Designing a minibinder for a nuclear transport factor 2 family protein

A helical leucine, just past a loop aspartate, marks this site on a nuclear transport factor 2 family protein from Bacillales.

Target sequence: MEVLLMDNFLKSNEMVNYPSAIEVFEQALAGFRANDPLPWITLLDDDALLELPFNPPGQPKRLSGKKAILSYFESLPASIDFESFSEVFIHSLDDRDWVVAELTAKGTIQASGKTYDNRYVIVMNTSEGQIRLQRDYFNPLTAIDS

Starting binder, 68 residues: MSEEEREEILEEVKAFLRRKLGSFSKPLVKAIEEGDIEAIIKALMYIYAFGEEDLFERIKKYIEDILS

Modelled complex:
Amino acid sequence: MEVLLMDNFLKSNEMVNYPSAIEVFEQALAGFRANDPLPWITLLDDDALLELPFNPPGQPKRLSGKKAILSYFESLPASIDFESFSEVFIHSLDDRDWVVAELTAKGTIQASGKTYDNRYVIVMNTSEGQIRLQRDYFNPLTAIDS
Amino acid sequence: MSEEEREEILEEVKAFLRRKLGSFSKPLVKAIEEGDIEAIIKALMYIYAFGEEDLFERIKKYIEDILS
């Protein structure tokens, strides 16, 4: 009886078919590297929360819902031509639905022609392969040091 | 569907992509200008993801027309 319960438990866990938070993060990042944000857009849950704790005054620090997140995203690509996403470190957690990642995003600021170079810590929570929470920590001083 | 209507739809799609995706739109817009049908299908997926129902129906009809 105990062996059968353990075997069923292991088979049930092996049959989980939704991607982990690491896999979701990797799909989104691969899209951005290919100039294709569609994977990230598609993976956002309708009720996703985007947090931007270090956004400068006058800009949102929390965006609730996919529609609000996409409206905000519309403004970002128009201001920065992203050229690379590098120095990527992905930290696994005990919970497969959580990930912490570090990366460097480089590009050109359209208005000034100056180099954009920023380091990110991204915290992501997923549920059944959909992004429920994304929290982006970045250096806000890039706009002040213009 | 007239050639004028097709051209108008494609210009609206390109304008949408530039506005919503900024610099990320560049390779997709170029492929659309080169007549790449897979790029037009990709654009449809973006339009759906952004919830632009009117444009979605118009480009869907465009795709159906050129594949018929």
């Amino acid at each position: 009886m105990e062996v059968l319960l353990m075997d069923n438990f292991l088979k049930s866990n092996e049959m989980v078919n939704y991607p982990s938070a690491i896999e979701v993060f990797e799909q989104a990042l691969a899209g951005f590297r290919a100039n294709d944000p569609l994977p990230w857009i598609t993976l956002l849950d309708d009720d996703a929360l985007l947090e931007l704790p270090f956004n400068p005054p006058g800009q949102p620090k929390r965006l609730s819902g996919k529609k609000a997140i996409l409206s905000y995203f519309e403004s970002l690509p128009a201001s920065i031509d992203f050229e690379s996403f590098s120095e990527v470190f992905i930290h696994s957690l005990d919970d497969r639905d959580w990930v912490v990642a570090e990366l460097t995003a480089k590009g050109t600021i359209q208005a000034s022609g100056k180099t954009y170079d920023n380091r990110y810590v991204i915290v992501m929570n997923t549920s059944e392969g959909q992004i429920r929470l994304q929290r982006d920590y970045f250096n806000p001083l890039t706009a002040i040091d213009s | 569907m007239s050639e004028e209507e097709r051209e108008e739809i494609l210009e609206e799609v390109k304008a949408f992509l530039r506005r919503k995706l900024g610099s990320f739109s560049k390779p997709l817009v170029k492929a659309i200008e080169e007549g790449d049908i897979e790029a037009i299908i990709k654009a449809l997926m973006y339009i759906y993801a952004f919830g632009e129902e009117d444009l979605f129906e118009r480009i869907k009809k465009y795709i159906e027309d050129i594949l018929s």

All structures and outcomes here come from computation, and none has been confirmed by experiment. Each mutant carries substitutions in the binder and is built on, and compared with, the running best.

1. Problem: Binder Tyr46 hydrogen-bonds to target Asp36 and the Leu38 backbone and packs against Pro37, Leu38 and Ile41. Binder Phe50 rests on target Ile41 and Leu70. What is the expected outcome of Y46Q+F50K? Solution: Probably greatly diminished binding. No reliable pose emerges. Polar side chains presumably suit this greasy patch poorly, though the two effects cannot be separated.

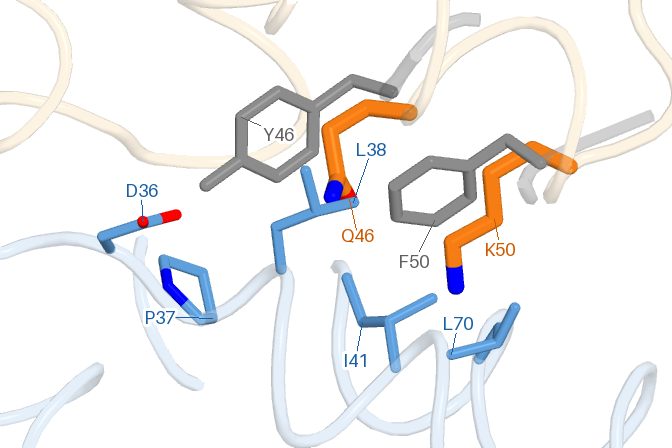
Y46Q+F50K laid onto the earlier pose near target Asp36, Leu38, Ile41 and Leu70, with old side chains gray, new ones orange and target residues blue. Only one of the repeated predictions is pictured each time, with dashes for its possible hydrogen bonds; the discussion ignores those that don't recur across predictions.

2. Problem: Y46R replaces only the tyrosine beside target Asp36 and Leu38. Is it predicted to improve on the running best? Solution: No, it is a large step backward, with no dependable pose. Arginine could in principle pair with the aspartate, but probably cannot replace the ring's packing.

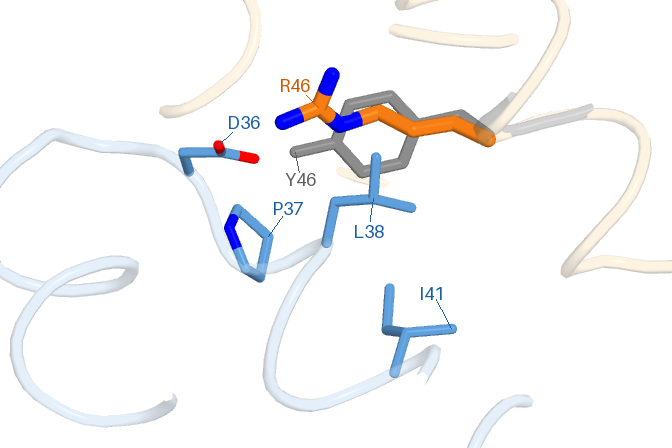
Y46R laid onto the earlier pose near target Asp36, Pro37, Leu38 and Ile41.

3. Problem: Binder Phe24, in helix 2, nestles against target Phe32, Asn35, Pro37, Phe73, Pro77 and Phe82. Is F24Y worth pursuing? Solution: Not for binding, which is predicted to be about unchanged. Tyrosine loses target Pro77 and Phe82 but keeps the rest, suggesting that the ring does the main work.

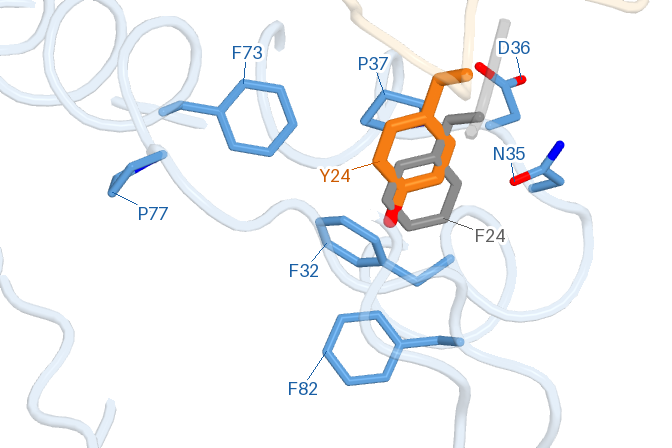
F24Y among target Phe32, Asn35, Pro37, Phe73, Pro77 and Phe82.

4. Problem: Binder Gly51, in a loop, has no steady target contact. Is G51D expected to bind worse than the running best? Solution: No, better, and it is carried forward. Asp51 only grazes target Lys67, so any help may come from loose charge attraction or a steadier loop.

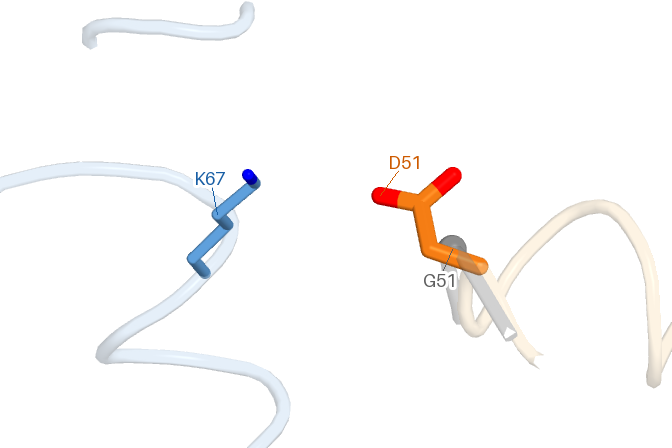
G51D near target Lys67.

5. Problem: Binder Tyr62, in helix 4, makes no lasting contact with the target. What would you anticipate from Y62L? Solution: A decline in predicted binding. Leucine makes no lasting contact either, so the interface offers no explanation. The tyrosine may support the binder's own fold.

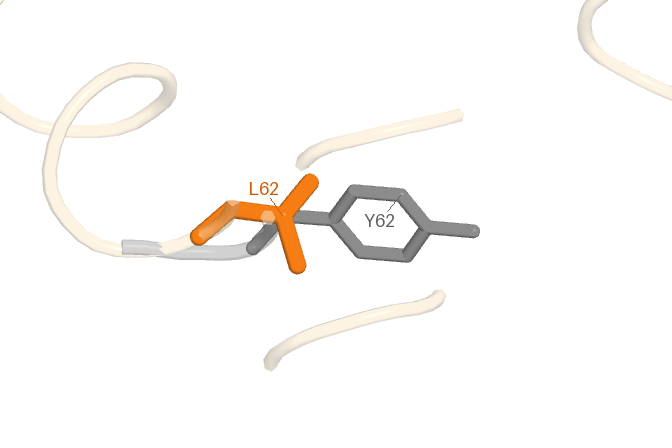
Y62L, with no target residue close enough to draw.

6. Problem: Binder Pro27 lies against target Asn35, and binder Lys42 forms a salt bridge with target Asp36. Is P27H+K42W likely to gain or lose affinity? Solution: Likely to lose a great deal, and its placement is uncertain. Either the lost charge pair or added bulk beside the target's loop could be responsible.

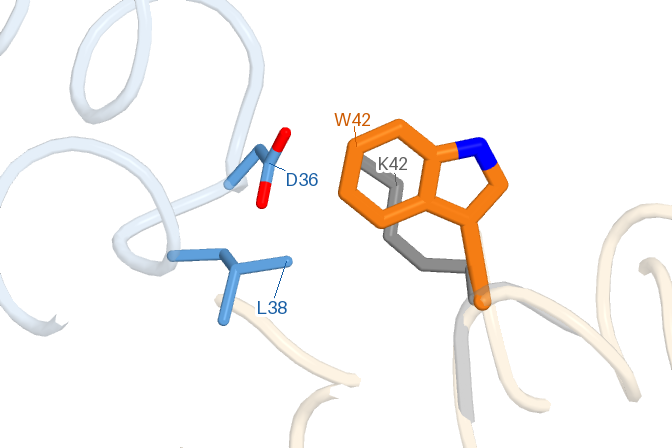
K42W laid onto the earlier pose near target Asp36 and Leu38.

7. Problem: F50V alters only the helix 3 phenylalanine that covers target Ile41 and Leu70. What is the expected outcome? Solution: Probably much weaker binding, with no trustworthy pose. Valine is hydrophobic too, so the position seems to need the ring's reach or flat face.

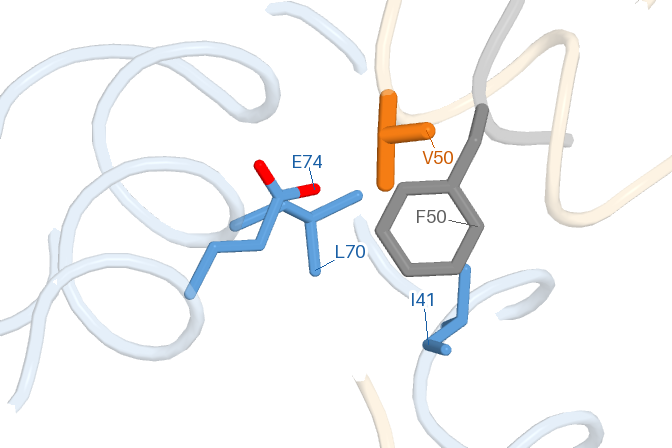
F50V near target Ile41, Leu70 and Glu74.

8. Problem: P27Y+K42N replaces the binder's partners for target Asn35 and Asp36, respectively. Is it predicted to beat the running best? Solution: No, it falls far behind and has no clear pose. Asparagine cannot form a salt bridge, and tyrosine lacks proline's compact rigidity. Either might matter.

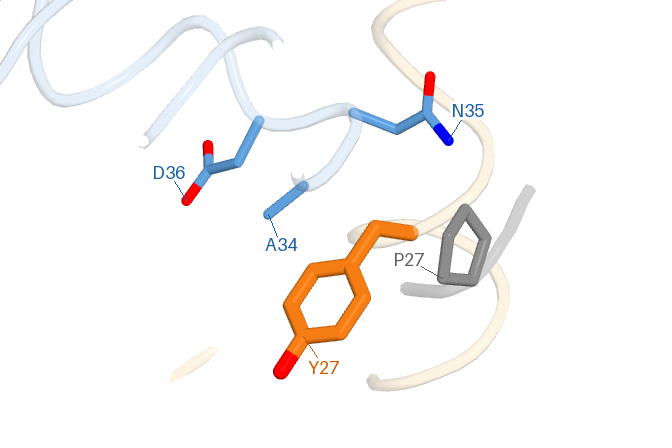
P27Y near target Ala34, Asn35 and Asp36.

9. Problem: In the running best, binder Lys26 pairs with target Asp81, while Phe50 meets target Ile41 and Leu70. Is K26R+F50L worth pursuing? Solution: No, it is predicted to bind far worse and cannot be placed reliably. Arginine preserves the charge, so the missing ring is the likelier cause, though this mutant does not isolate it.

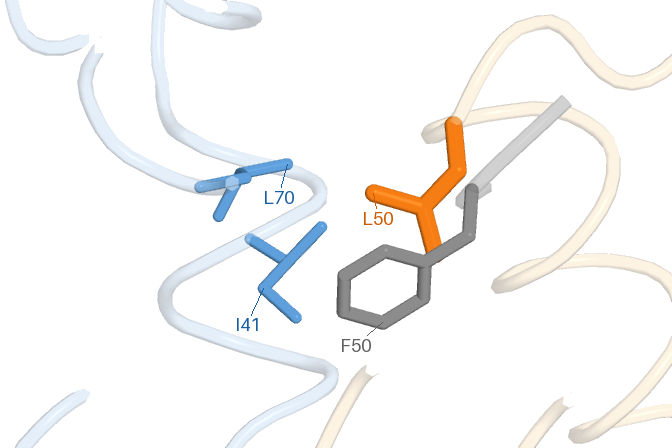
F50L beside target Ile41 and Leu70.

10. Problem: Binder Lys20, in helix 1, packs against target Glu74 and forms a salt bridge with it. Is K20R+F50M, which also replaces the ring on target Ile41 and Leu70, expected to bind worse? Solution: Yes, far worse, without a convincing pose. Flexible methionine may be another poor stand-in for phenylalanine, but Arg20 could share the blame.

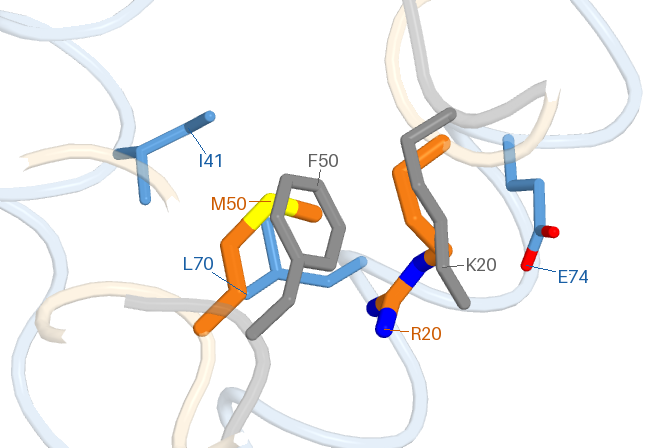
K20R+F50M near target Ile41, Leu70 and Glu74.

11. Problem: Binder Ser23 touches and hydrogen-bonds to target Asp81, while binder Ile47, in helix 3, has no steady target contact. What would you anticipate from S23G+I47A? Solution: A large predicted improvement, making this the running best. Gly23 bonds to the aspartate through its backbone, perhaps allowing a closer approach. Ala47 still lacks a steady contact but may alter internal packing, so neither earns sole credit.

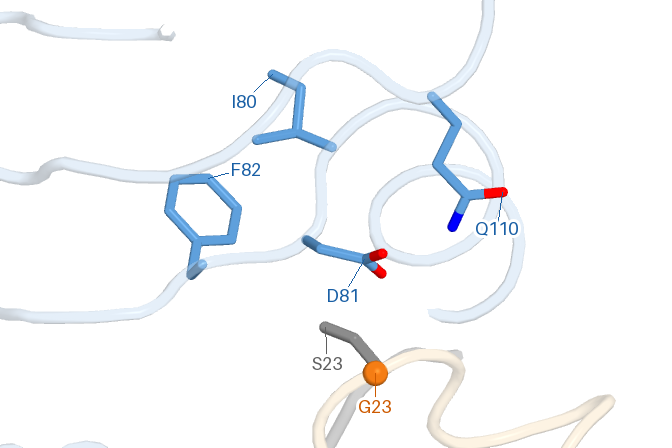
S23G near target Ile80, Asp81, Phe82 and Gln110.

12. Problem: Binder Gly23 now makes that backbone hydrogen bond to target Asp81. Is G23A likely to gain or lose affinity? Solution: Likely to lose it. Alanine leans on the aspartate, but the hydrogen bond is gone. Even a methyl group seems to hinder the backbone's approach.

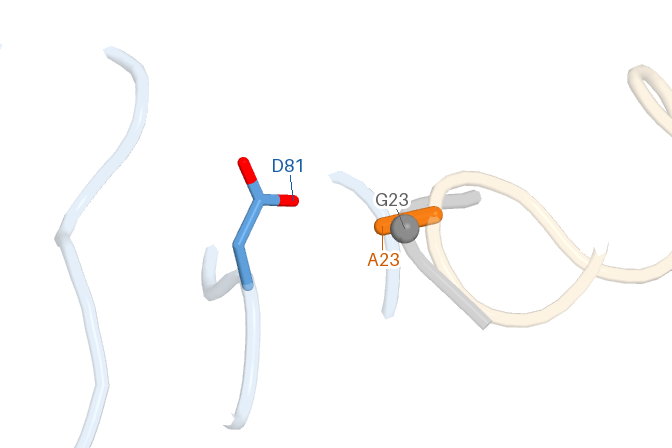
G23A beside target Asp81.

13. Problem: Binder Gly22, in a loop, brushes target Pro77, and binder Met45, in helix 3, rests on target Leu38. What is the expected outcome of G22L+M45W? Solution: Probably sharply diminished binding. Leu22 meets target Ser79 and binder Arg19 settles against target Glu74, but Trp45 scarcely reaches Leu38 and binder Phe24 loses target Phe73. The added bulk may shift the binder off its best fit.

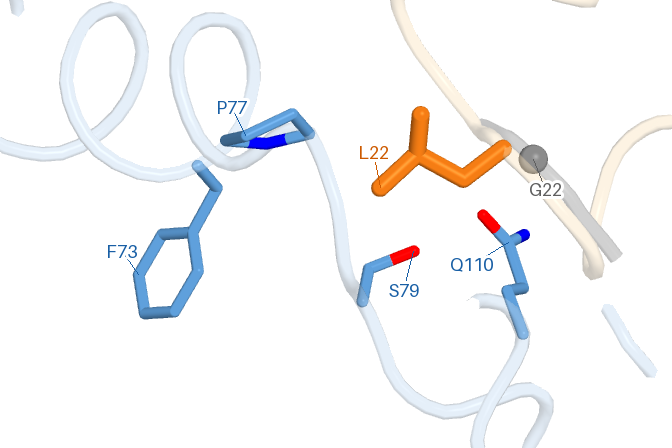
G22L near target Phe73, Pro77, Ser79 and Gln110.

14. Problem: M45Q+E52D changes the methionine on target Leu38 and a loop glutamate with no steady target contact. Is it predicted to improve on the running best? Solution: Yes, and both substitutions are kept. Gln45 still packs against the leucine, and Asp52 finds no steady partner. Glutamine may suit a partly exposed edge, but the contacts neither explain the gain nor apportion it.

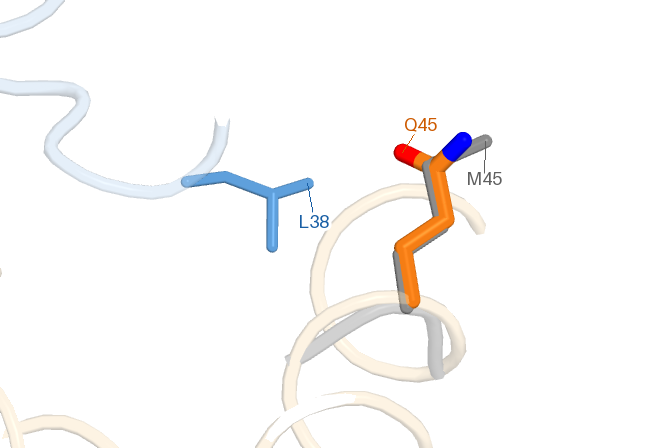
M45Q beside target Leu38.

15. Problem: Binder Arg19, in helix 1, grazes target Glu74, and binder Phe24 sits among target Phe32, Asn35, Pro37, Phe73 and Phe82. Is R19L+F24Y worth pursuing? Solution: No, predicted binding is far worse. Leu19 still grazes the glutamate, while Tyr24 trades target Phe82 for Pro77. Since F24Y alone was neutral, losing arginine's charge is a plausible cause, although the binder has changed since that test.

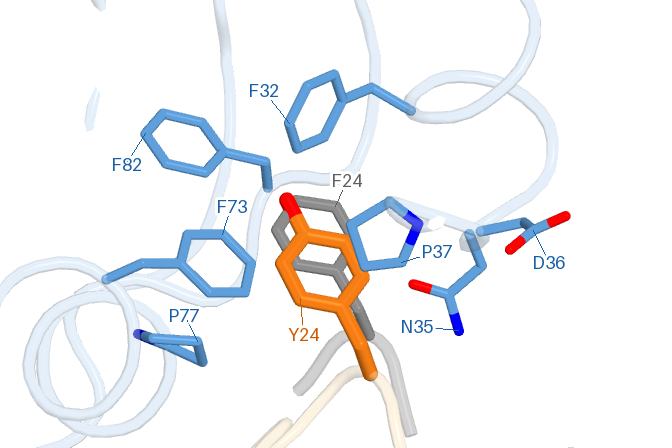
F24Y among target Phe32, Asn35, Pro37, Phe73, Pro77 and Phe82.

16. Problem: Binder Lys20 and Lys26 form salt bridges with target Glu74 and Asp81, respectively. Is K20E+K26D expected to bind worse than the running best? Solution: Yes, much worse, and no firm pose is found. Both reversals probably turn attraction into repulsion, though their shares are unknown.

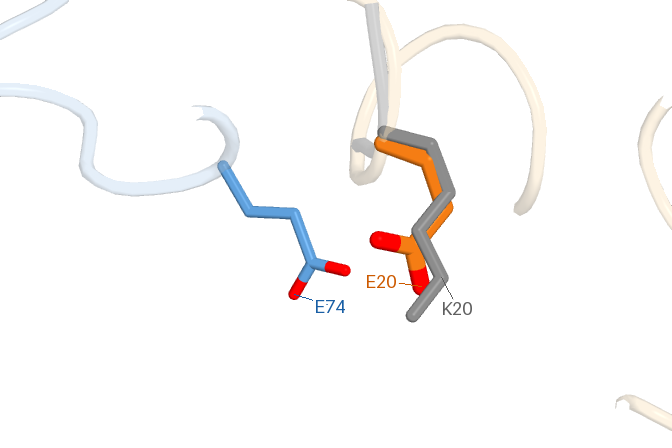
K20E near target Glu74.

17. Problem: Binder Arg19 lightly touches target Glu74, and binder Lys42 pairs with target Asp36 while lying along Leu38. What would you anticipate from R19Y+K42L? Solution: A steep predicted decline, with the pose unresolved. Both substitutions remove a positive charge near a target acid, which hydrophobic packing presumably cannot make up for.

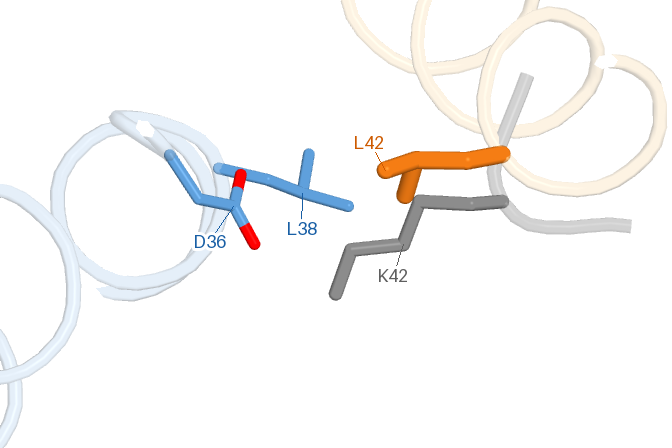
K42L near target Asp36 and Leu38.

18. Problem: Binder Lys20 pairs with target Glu74. Binder Tyr46 hydrogen-bonds to target Asp36 and the Leu38 backbone and packs against Leu38 and Ile41. Is K20R+Y46I likely to gain or lose affinity? Solution: Likely to lose heavily, with no credible pose. Isoleucine lacks both ring and hydroxyl, which may suffice to explain it, but K20R is untested alone.

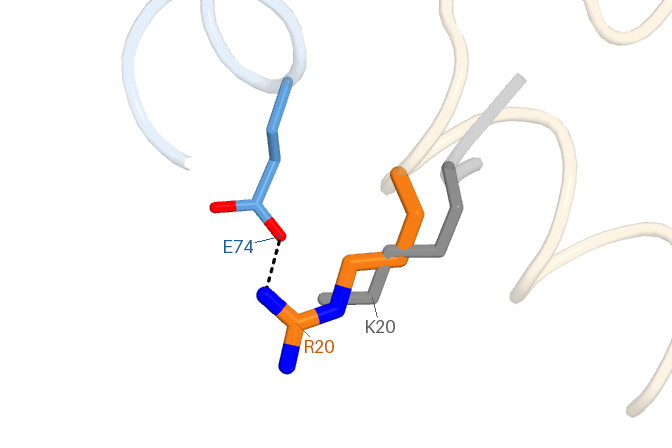
K20R near target Glu74.

19. Problem: R19K+Y46D changes the arginine skimming target Glu74 and the tyrosine against target Asp36, Leu38 and Ile41. What is the expected outcome? Solution: Probably far weaker binding, without a reliable pose. Lysine conserves the charge, so suspicion falls on Asp46, which gives up the ring and could repel target Asp36.

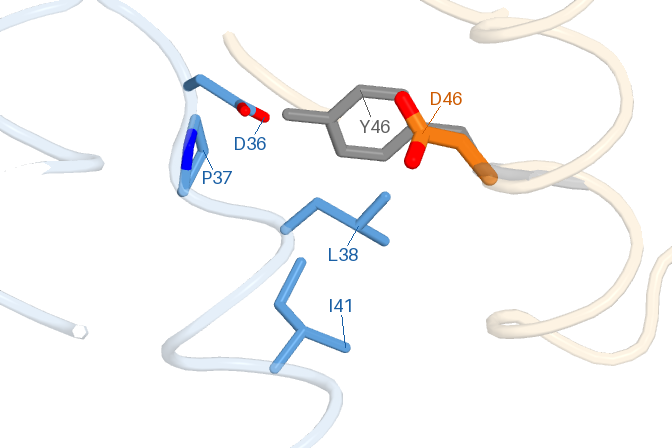
Y46D laid onto the earlier pose near target Asp36, Pro37, Leu38 and Ile41.

The best design overall is mutant 14, carrying S23G+M45Q+I47A+G51D+E52D. It is predicted to bind far better than the starting binder, with a confidently modelled interface.

Final binder: MSEEEREEILEEVKAFLRRKLGGFSKPLVKAIEEGDIEAIIKALQYAYAFDDEDLFERIKKYIEDILS

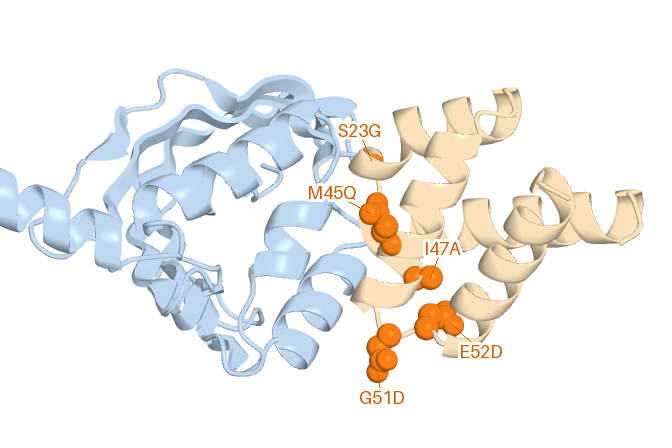
The final complex, with the target pale blue, the binder pale orange and side chains that differ from the start shown as orange spheres.

The predictions favor a binder anchored by aromatic rings. Tyr46 combines packing on target Leu38 and Ile41 with hydrogen bonds to Asp36 and the Leu38 backbone. Phe50 covers target Ile41 and Leu70, where valine falls far short. Phe24 meets the patch around target Phe32, Pro37, Phe73 and Phe82, and tyrosine there brings no gain.

Around these rings, the predictions favor keeping binder Lys20, Lys26 and Lys42 opposite target Glu74, Asp81 and Asp36, along with Arg19 and the compact Pro27 against target Asn35, although these positions are tested only in paired substitutions. They prefer glycine to alanine at binder position 23, aspartate to glycine at 51 and tyrosine to leucine at 62. Ala47, Gln45 and Asp52 belong to favorable pairs, without individual credit. They argue against removing the rings, placing acids opposite target acids, and adding bulk at binder positions 22 and 45 together.